# Nanobody mutations against a Parcubacteria FAD synthetase

This site on FAD synthetase from an unclassified Parcubacteria group posed a mixed chemical problem. Its strands offered backbone hydrogen bonds and nonpolar side chains, while a neighbouring helix carried lysine and arginine, so a binder had to suit both greasy and charged surfaces. All structures and mutation effects here were inferred by computation, not measured.

Target sequence, possibly a single domain: MISRPPNKVTVQRQPYQTHVVAAGVFDGLHDGHRYYLRAAKRLGDVLTVIVARGQTVQVIKNKTPRYSEKQRRAAVARFPDVDYAVLGNRLSAARPEHRFALLLQLKPDVICLGYDQPVKTPALRRFLNTHGLRTTRIVRARKAPIDKKP

Starting nanobody: QVQLVESVGGLVQPGDSLRLSCAASGPNFDSYSMAWFRQVPGKEREFVSHIGNKILKSYADSVEGRFTISRDSAKRTVYLQMNTLAPEDTAAYYCAALGRSIAGEPDPDEVDSWGQGTLVTVSS

Structure prediction before any mutation:
Amino acid sequence: MISRPPNKVTVQRQPYQTHVVAAGVFDGLHDGHRYYLRAAKRLGDVLTVIVARGQTVQVIKNKTPRYSEKQRRAAVARFPDVDYAVLGNRLSAARPEHRFALLLQLKPDVICLGYDQPVKTPALRRFLNTHGLRTTRIVRARKAPIDKKP
Amino acid sequence: QVQLVESVGGLVQPGDSLRLSCAASGPNFDSYSMAWFRQVPGKEREFVSHIGNKILKSYADSVEGRFTISRDSAKRTVYLQMNTLAPEDTAAYYCAALGRSIAGEPDPDEVDSWGQGTLVTVSS
Repeated sequence: MISRPPNKVTVQRQPYQTHVVAAGVFDGLHDGHRYYLRAAKRLGDVLTVIVARGQTVQVIKNKTPRYSEKQRRAAVARFPDVDYAVLGNRLSAARPEHRFALLLQLKPDVICLGYDQPVKTPALRRFLNTHGLRTTRIVRARKAPIDKKP
Repeated sequence: QVQLVESVGGLVQPGDSLRLSCAASGPNFDSYSMAWFRQVPGKEREFVSHIGNKILKSYADSVEGRFTISRDSAKRTVYLQMNTLAPEDTAAYYCAALGRSIAGEPDPDEVDSWGQGTLVTVSS
């Protein structure tokens, strides 16, 4: 498969606020997602959420989401705790770590991983360190402890 | 709904600069993300730049480093400073208002309100 170049949009961050980045597929929002995003927002002043593209989910998780990436981003964008919702970079199967490339542009102070995200923290730490984000904190959110109803 | 009015564009030479402005009327300017799109006849509108109400800006690769988006809440105005213009920048430029949290590379169908458009011509 010939990969397409990533859709390259340069995102710029302004100084003086703690920037938190969270990420996920968000395919059919539920109370676990609300718990996660609320927890992420409490870590800083501005929460940006990266919503995975449909192709990314197919490439990395071998699944087709129920909802389109635009639908999933729109749903996430309506949460009060979410300051920005962005689509992730387009990826190829050959370069699955490309989903991390957007982090270089967002320059987060904190990355909040979902409890079940399969991102290996040492690999993410090396990626950030190699690319000048040595002070970025990586935090993994807890699973919602009580109930899963809306 | 917010109403958007772009400044007059212009005819310029390659290498020139031009500043577009977009005046917003109506409620809640500070709650919108704002963007510029452009359209060459026969093509779809393409993303140029976005500015959020807080800390994020974004630019298409074709304009990054040459264009700067900014906003002024007191004047309820969004600006696009276009430097080092080239013939491929010739297009109708549209100001756009988006939902508060839409950022990065918005798609035209996510736009809540459009300006009327203003023509920028860079001679070849």

Numbering runs sequentially along each chain, not by an antibody scheme. All mutations were in the binder, and each variant was built on and compared with the best design so far.

1. Leu56 to Tyr changed a CDR2 residue that lay against target Val11, Tyr84 and Leu106. The mutation was predicted to be strongly affinity-reducing and was dropped. No reliable complex emerged, but a larger, hydroxyl-bearing ring may have fitted this nonpolar patch poorly.

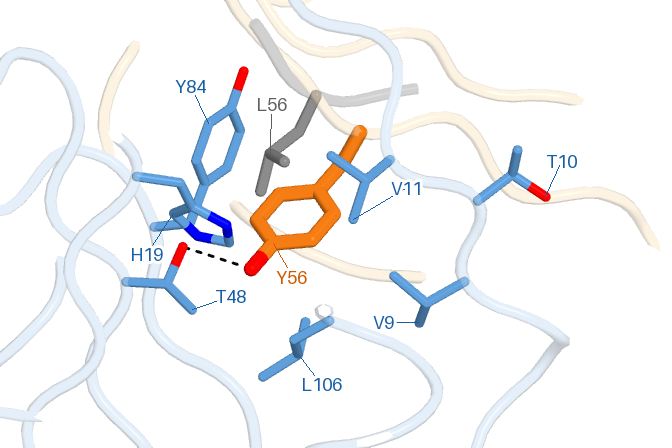
Leu56 to Tyr near target Val11, Tyr84 and Leu106, with the old side chain gray, the new one orange and target residues blue. Here and below, any dashes link polar atoms that lie close in one sampled model; a bond that most other predictions lack is treated as absent in the text.

2. Ser101 to Tyr replaced a CDR3 serine that hydrogen-bonded to the backbone of target Ala77, Val82 and Asp83 and paired main chains with Ala85. Here the mutation sharply lowered predicted binding and was discarded. The binder could not be placed with confidence; tyrosine was probably too big for a spot so close to the target's backbone.

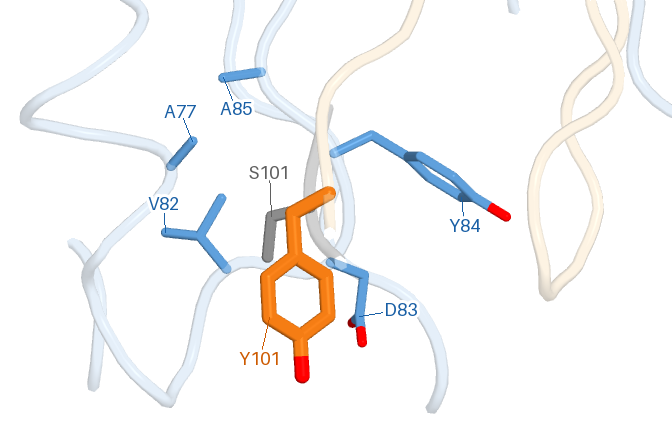
Ser101 to Tyr beside target Ala77, Val82, Asp83 and Ala85.

3. Tyr59 to Ala (CDR2) came with Asp107 to Leu (CDR3). The tyrosine touched target Gln12 and paired backbones with Thr10, while the aspartate formed a salt bridge with target Lys70. The pair greatly decreased predicted affinity and was not kept. With no dependable structure, either the lost ring or the lost charge could have been responsible.

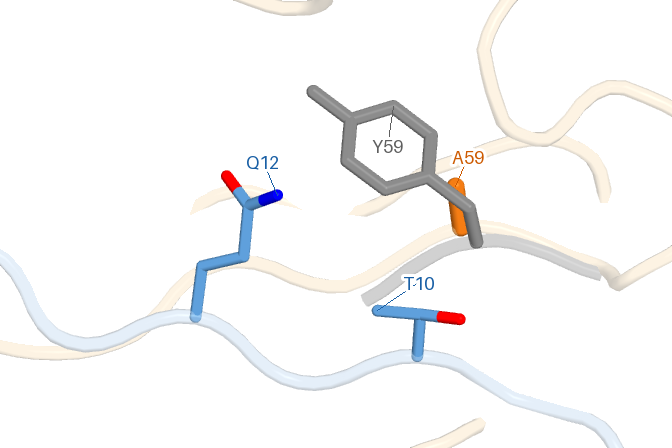
Tyr59 to Ala near target Thr10 and Gln12.

4. Ser101 to Ala removed the hydroxyl that bonded to the backbone of target Ala77, Val82 and Asp83. Modelling suggested better binding, and this became the best design so far. Alanine kept the main-chain bond to target Ala85 and nestled against Ala77 and Tyr84, while binder Arg100 gained a hydrogen bond to the Ala77 backbone. A small nonpolar group apparently suited this space better than a hydroxyl.

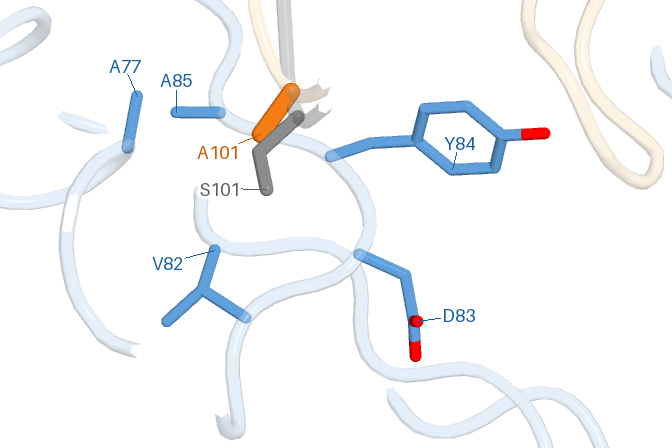
Ser101 to Ala among target Ala77, Tyr84 and Ala85.

5. Leu56 to Val was combined with Glu110 to Lys (CDR3). The leucine contacted target Val9, Val11, Tyr84 and Leu106; the glutamate touched target Lys70 and formed a salt bridge with Arg73. The pair was predicted to be strongly affinity-reducing and was dropped. No trustworthy arrangement resulted. Valine may have been too short, or lysine repelled by the basic helix.

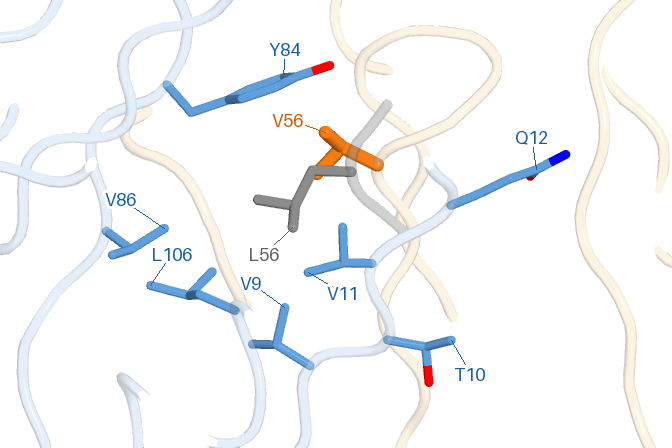
Leu56 to Val, laid onto the earlier design's pose, near target Val9, Val11, Tyr84 and Leu106.

6. Ser58 to Tyr (CDR2) accompanied Glu110 to Asp. The serine touched target Val9, and the glutamate met target Lys70 and Arg73. Here predicted binding held about steady, and the best design so far stood. Tyrosine reached target Val9 and Val86, and aspartate kept the Arg73 salt bridge, although binder Asp109 lost its bridge to Lys70. Both changes seemed tolerable, though their effects might have cancelled.

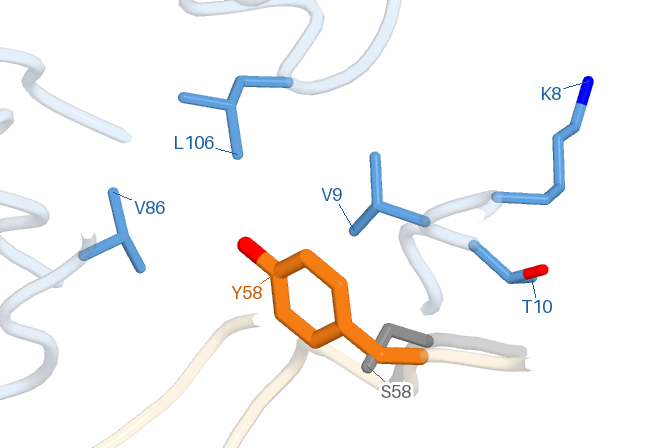
Ser58 to Tyr near target Val9 and Val86.

7. Tyr59 to Lys and Ile102 to Ala (CDR3) altered residues resting on target Thr10 and Arg73, respectively. Together they greatly decreased predicted affinity and were discarded. Lys59 lay against target Lys8 and paired backbones with it, while Ala102 only grazed target Arg73 and Tyr84. Binder Glu64 lost its salt bridge to Lys8. Adjacent positive charges and reduced packing were both plausible causes.

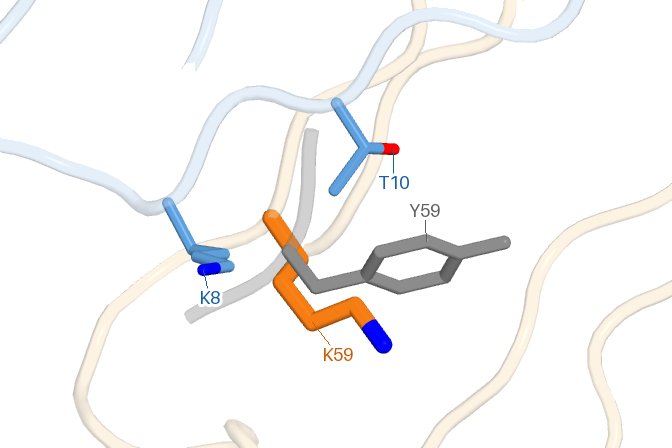
Tyr59 to Lys near target Lys8 and Thr10.

8. Ala101 to Phe came with Asp109 to Ser (CDR3). The alanine sat against target Ala77 and Tyr84, and the aspartate formed a salt bridge with target Lys70. Modelling suggested much poorer binding, so neither was kept. The complex was too uncertain to interpret. Crowding at 101 would match the tyrosine result, but the lost charge might also have mattered.

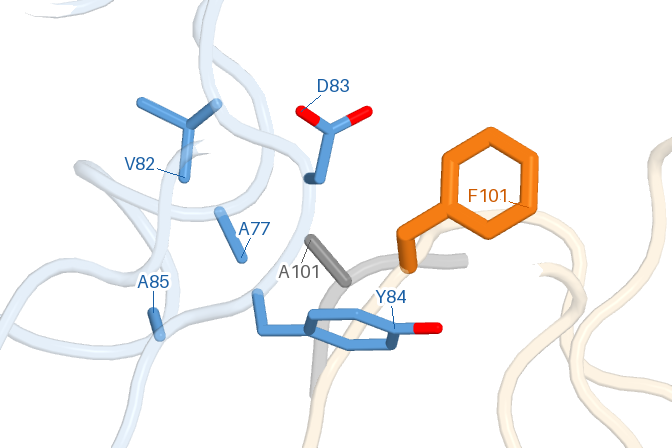
Ala101 to Phe beside target Ala77, Tyr84 and Ala85.

9. Lys57 to Ser (CDR2) was paired with Asp107 to Glu. The lysine hydrogen-bonded to target Gln12 and paired backbones with Thr10; the aspartate formed a salt bridge with target Lys70. The pair was predicted to be affinity-enhancing, and both were carried forward. Ser57 kept the backbone bond, and Glu107 touched Lys70 without a salt bridge. Binder Ile55 gained contact with target Val11, and binder Glu105 a salt bridge with target Arg90. The benefit may have come from this wider adjustment and could not be assigned to either mutation.

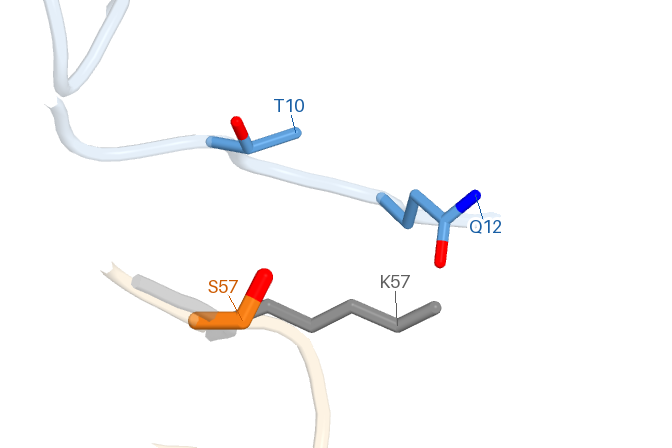
Lys57 to Ser near target Thr10 and Gln12.

10. Pro106 to Ile and Asp112 to Leu both lay in CDR3. The proline only brushed target Arg73, and the aspartate had no lasting target contact. Here the mutations raised predicted binding and joined the best design so far. Ile106 merely skimmed target Asn7 and Arg73, and Leu112 made no stable contact, so direct contacts explained little. Binder Gly104 and Glu105 gained hydrogen bonds to target Asn7, perhaps because the loop settled differently, and binder Asp61 gained a salt bridge with target Lys8.

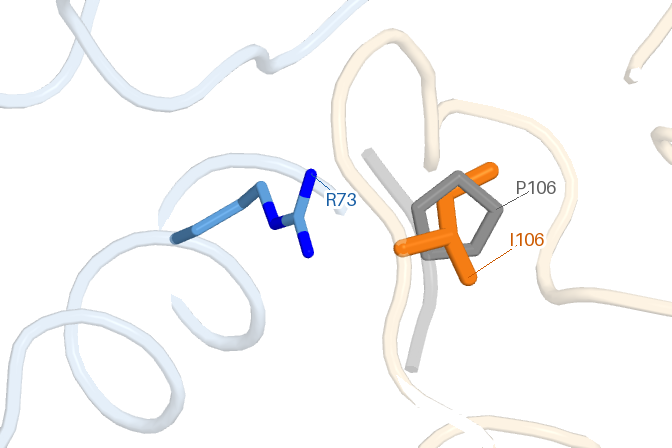
Pro106 to Ile near target Arg73.

11. Ser58 to Gly and Asp109 to Gln changed residues that touched target Val9 and formed a salt bridge with target Lys70, respectively. They greatly decreased predicted affinity and were dropped. Glycine made only faint contact and glutamine none that persisted, although binder Glu107 took up a bridge to Lys70. A more flexible CDR2 or the missing negative charge could have accounted for the loss.

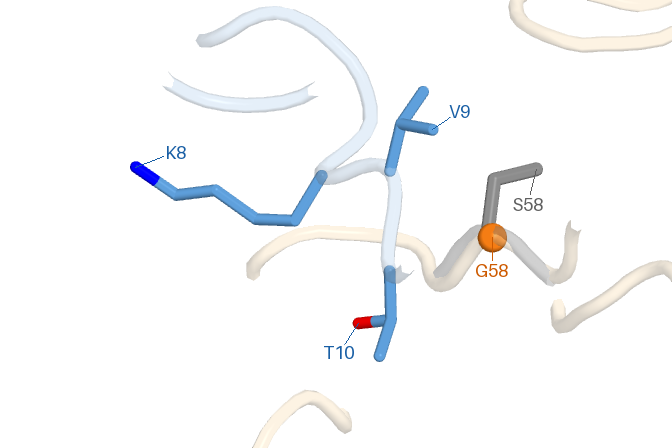
Ser58 to Gly near target Val9 and Thr10.

12. Ile55 to Phe and Leu56 to His altered adjacent CDR2 residues. The isoleucine contacted target Val11, Gln12, Arg13, His19 and Val46, and the leucine target Val11, Tyr84 and Leu106. Modelling suggested far poorer binding, and the pair was discarded. Their backbone bonds survived, but Phe55 rested only against Gln12, and His56 touched target Val9 while losing Leu106. Flat rings seemed to fit less well than branched aliphatic chains.

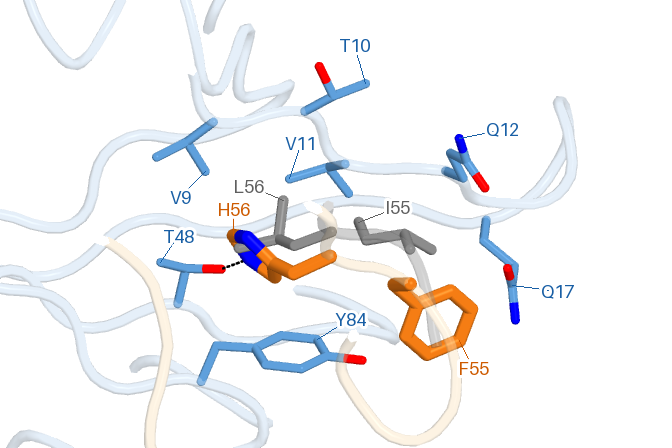
Ile55 to Phe and Leu56 to His near target Val9, Val11, Gln12 and Tyr84.

13. Ser57 to Lys came with Ala103 to Val (CDR3). The serine paired backbones with target Thr10; the alanine touched target Tyr84 and bonded through its backbone to Arg73 and Ala85. The pair was predicted to be strongly affinity-reducing and was not kept. Lys57 paired with target Gln12 instead, while Val103 kept the alanine's contacts and added target Val86. Binder Asp61 lost its bridge to target Lys8. Either larger side chain might have shifted the binder unfavourably.

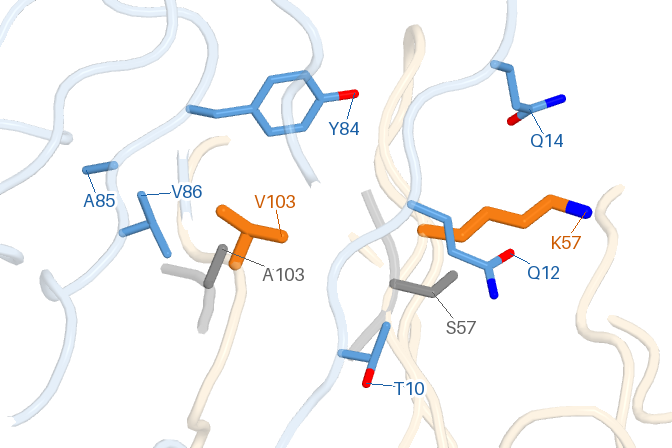
Ala103 to Val and Ser57 to Lys near target Thr10, Gln12, Tyr84 and Val86.

14. Gly52 to Trp (CDR2) accompanied Ala103 to Val. The glycine lightly touched target Tyr84, which the alanine also contacted while pairing with target Ala85. Here predicted binding fell steeply, and both were dropped. No convincing bound structure was obtained; added bulk at two positions near Tyr84 may have prevented close approach.

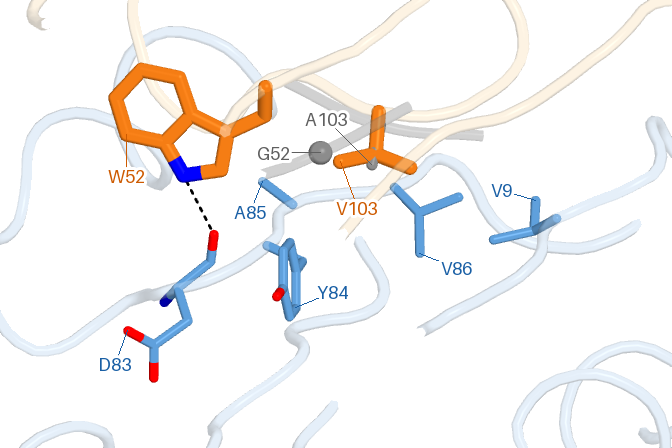
Ala103 to Val and Gly52 to Trp around target Tyr84 and Ala85.

15. Ala101 to Tyr and Ala103 to Ile enlarged two residues that each touched target Tyr84 and paired backbones with Ala85. They greatly decreased predicted affinity and were discarded. Tyr101 still met target Ala77 and Tyr84, but Ile103 only grazed target Arg73 and Val86, and both Ala85 bonds disappeared. The extra bulk probably pushed CDR3 off the strand.

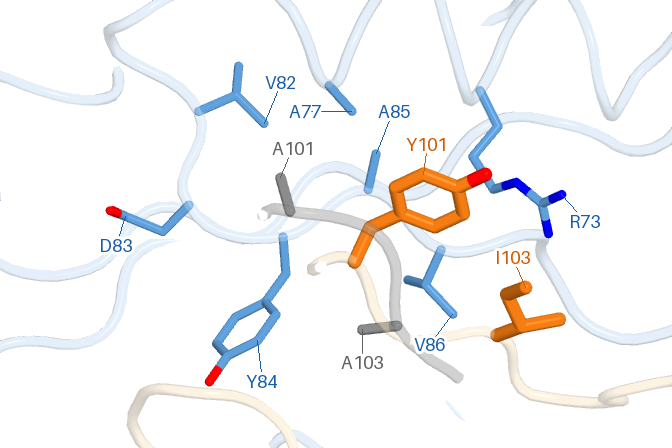
Ala101 to Tyr and Ala103 to Ile near target Arg73, Ala77, Tyr84 and Ala85.

16. Arg100 to Pro (CDR3) was combined with Ile106 to Leu. The arginine hydrogen-bonded to the backbone of target Ala77, Phe79 and Val82; the isoleucine skimmed target Asn7 and Arg73. Modelling suggested poorer binding, and neither was kept. Pro100 just reached target Asp83, Leu106 brushed Arg73, and the neighbouring binder residues lost their hydrogen bonds to Asn7. Proline's inability to donate hydrogen bonds was a likely contributor.

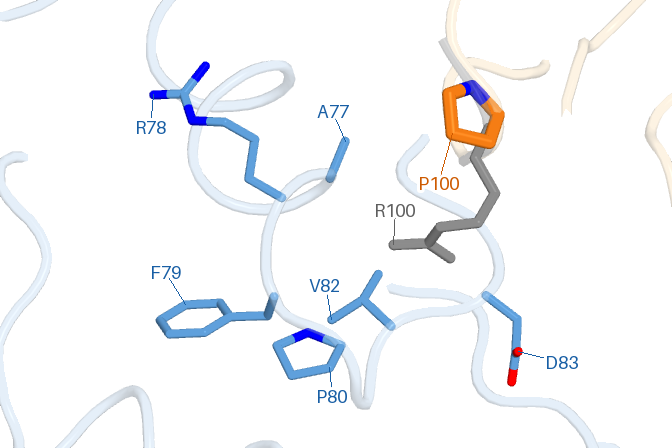
Arg100 to Pro near target Ala77, Phe79, Val82 and Asp83.

17. Ile55 to Thr came with Arg100 to Ile. The isoleucine's partners included target Val11, His19 and Val46, while the arginine bonded to the backbone of target Ala77, Phe79 and Val82. The pair was predicted to be strongly affinity-reducing and was dropped. Thr55 retained its backbone bonds but rested only against target Gln12, and Ile100 made slight contact with target Asp83. Lost nonpolar packing and lost hydrogen bonds probably both contributed.

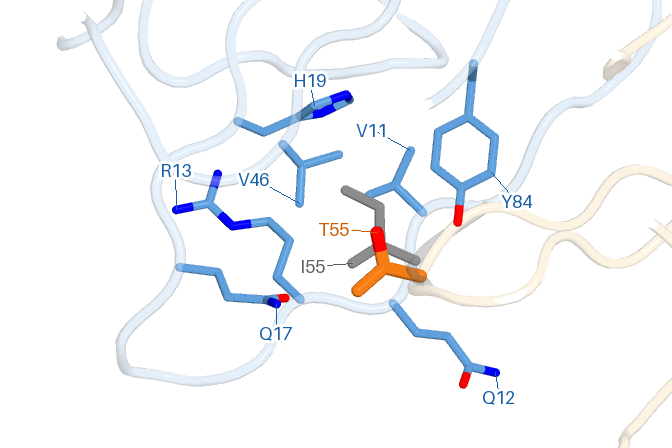
Ile55 to Thr near target Val11, Gln12, His19 and Val46.

18. Tyr59 to Arg was paired with Ala101 to Leu. The tyrosine shared a backbone bond with target Lys8, and the alanine sat against target Ala77 and Tyr84. Here predicted binding dropped sharply, and neither was kept. Arg59 lay against Lys8 and hydrogen-bonded to target Thr10, while Leu101 exchanged Tyr84 for target Asp83. Binder Arg100 lost its bond to Ala77. Crowding at 101 or like charges at Lys8 could have explained the result.

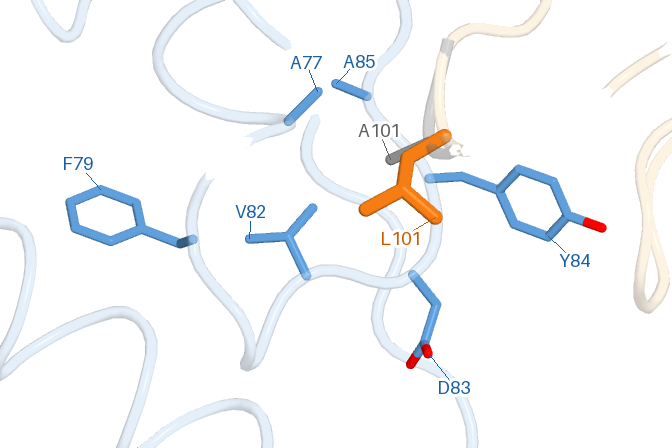
Ala101 to Leu near target Ala77, Asp83, Tyr84 and Ala85.

The best design overall was variant 10, carrying Lys57 to Ser, Ser101 to Ala, Pro106 to Ile, Asp107 to Glu and Asp112 to Leu. Its interface was confidently modelled, and it was predicted to bind far better than the starting nanobody.

Final nanobody: QVQLVESVGGLVQPGDSLRLSCAASGPNFDSYSMAWFRQVPGKEREFVSHIGNKILSSYADSVEGRFTISRDSAKRTVYLQMNTLAPEDTAAYYCAALGRAIAGEIEPDEVLSWGQGTLVTVSS

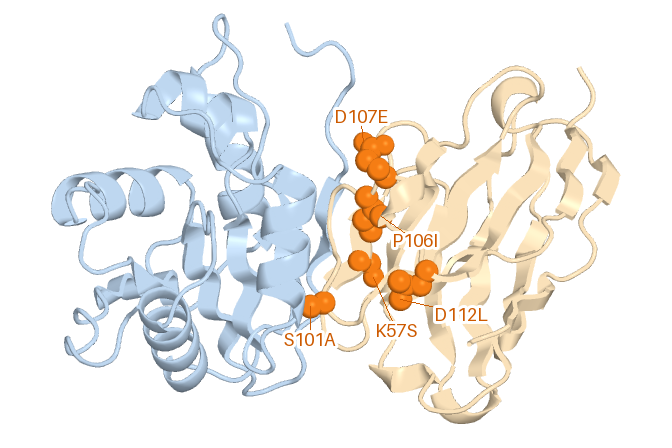
The whole final complex, with the target pale blue, the binder pale orange and side chains that differ from the start shown as orange spheres.

The predictions favoured a binder that paired its backbone with two stretches of the target: CDR2 along Lys8 to Gln12, and CDR3 positions 101 and 103 against Ala85. Binder position 101 gave the clearest lesson, since single mutations placed alanine above serine and tyrosine far below it. The branched nonpolar side chains of binder Ile55 and Leu56 suited the patch formed by target Val11, Val46, Tyr84 and Leu106.

Evidence elsewhere came from paired mutations and was less certain. In the binder, it favoured small residues at 52, 57 and 103, tyrosine at 59, and arginine at 100 to bond with the target backbone at the helix end. It also favoured acids at 109 and 110, facing target Lys70 and Arg73. The changes to avoid were bulk at 101 or 103, rings or shorter side chains at 55 and 56, loss of those acids, and positive charge beside target Lys8 or Arg73.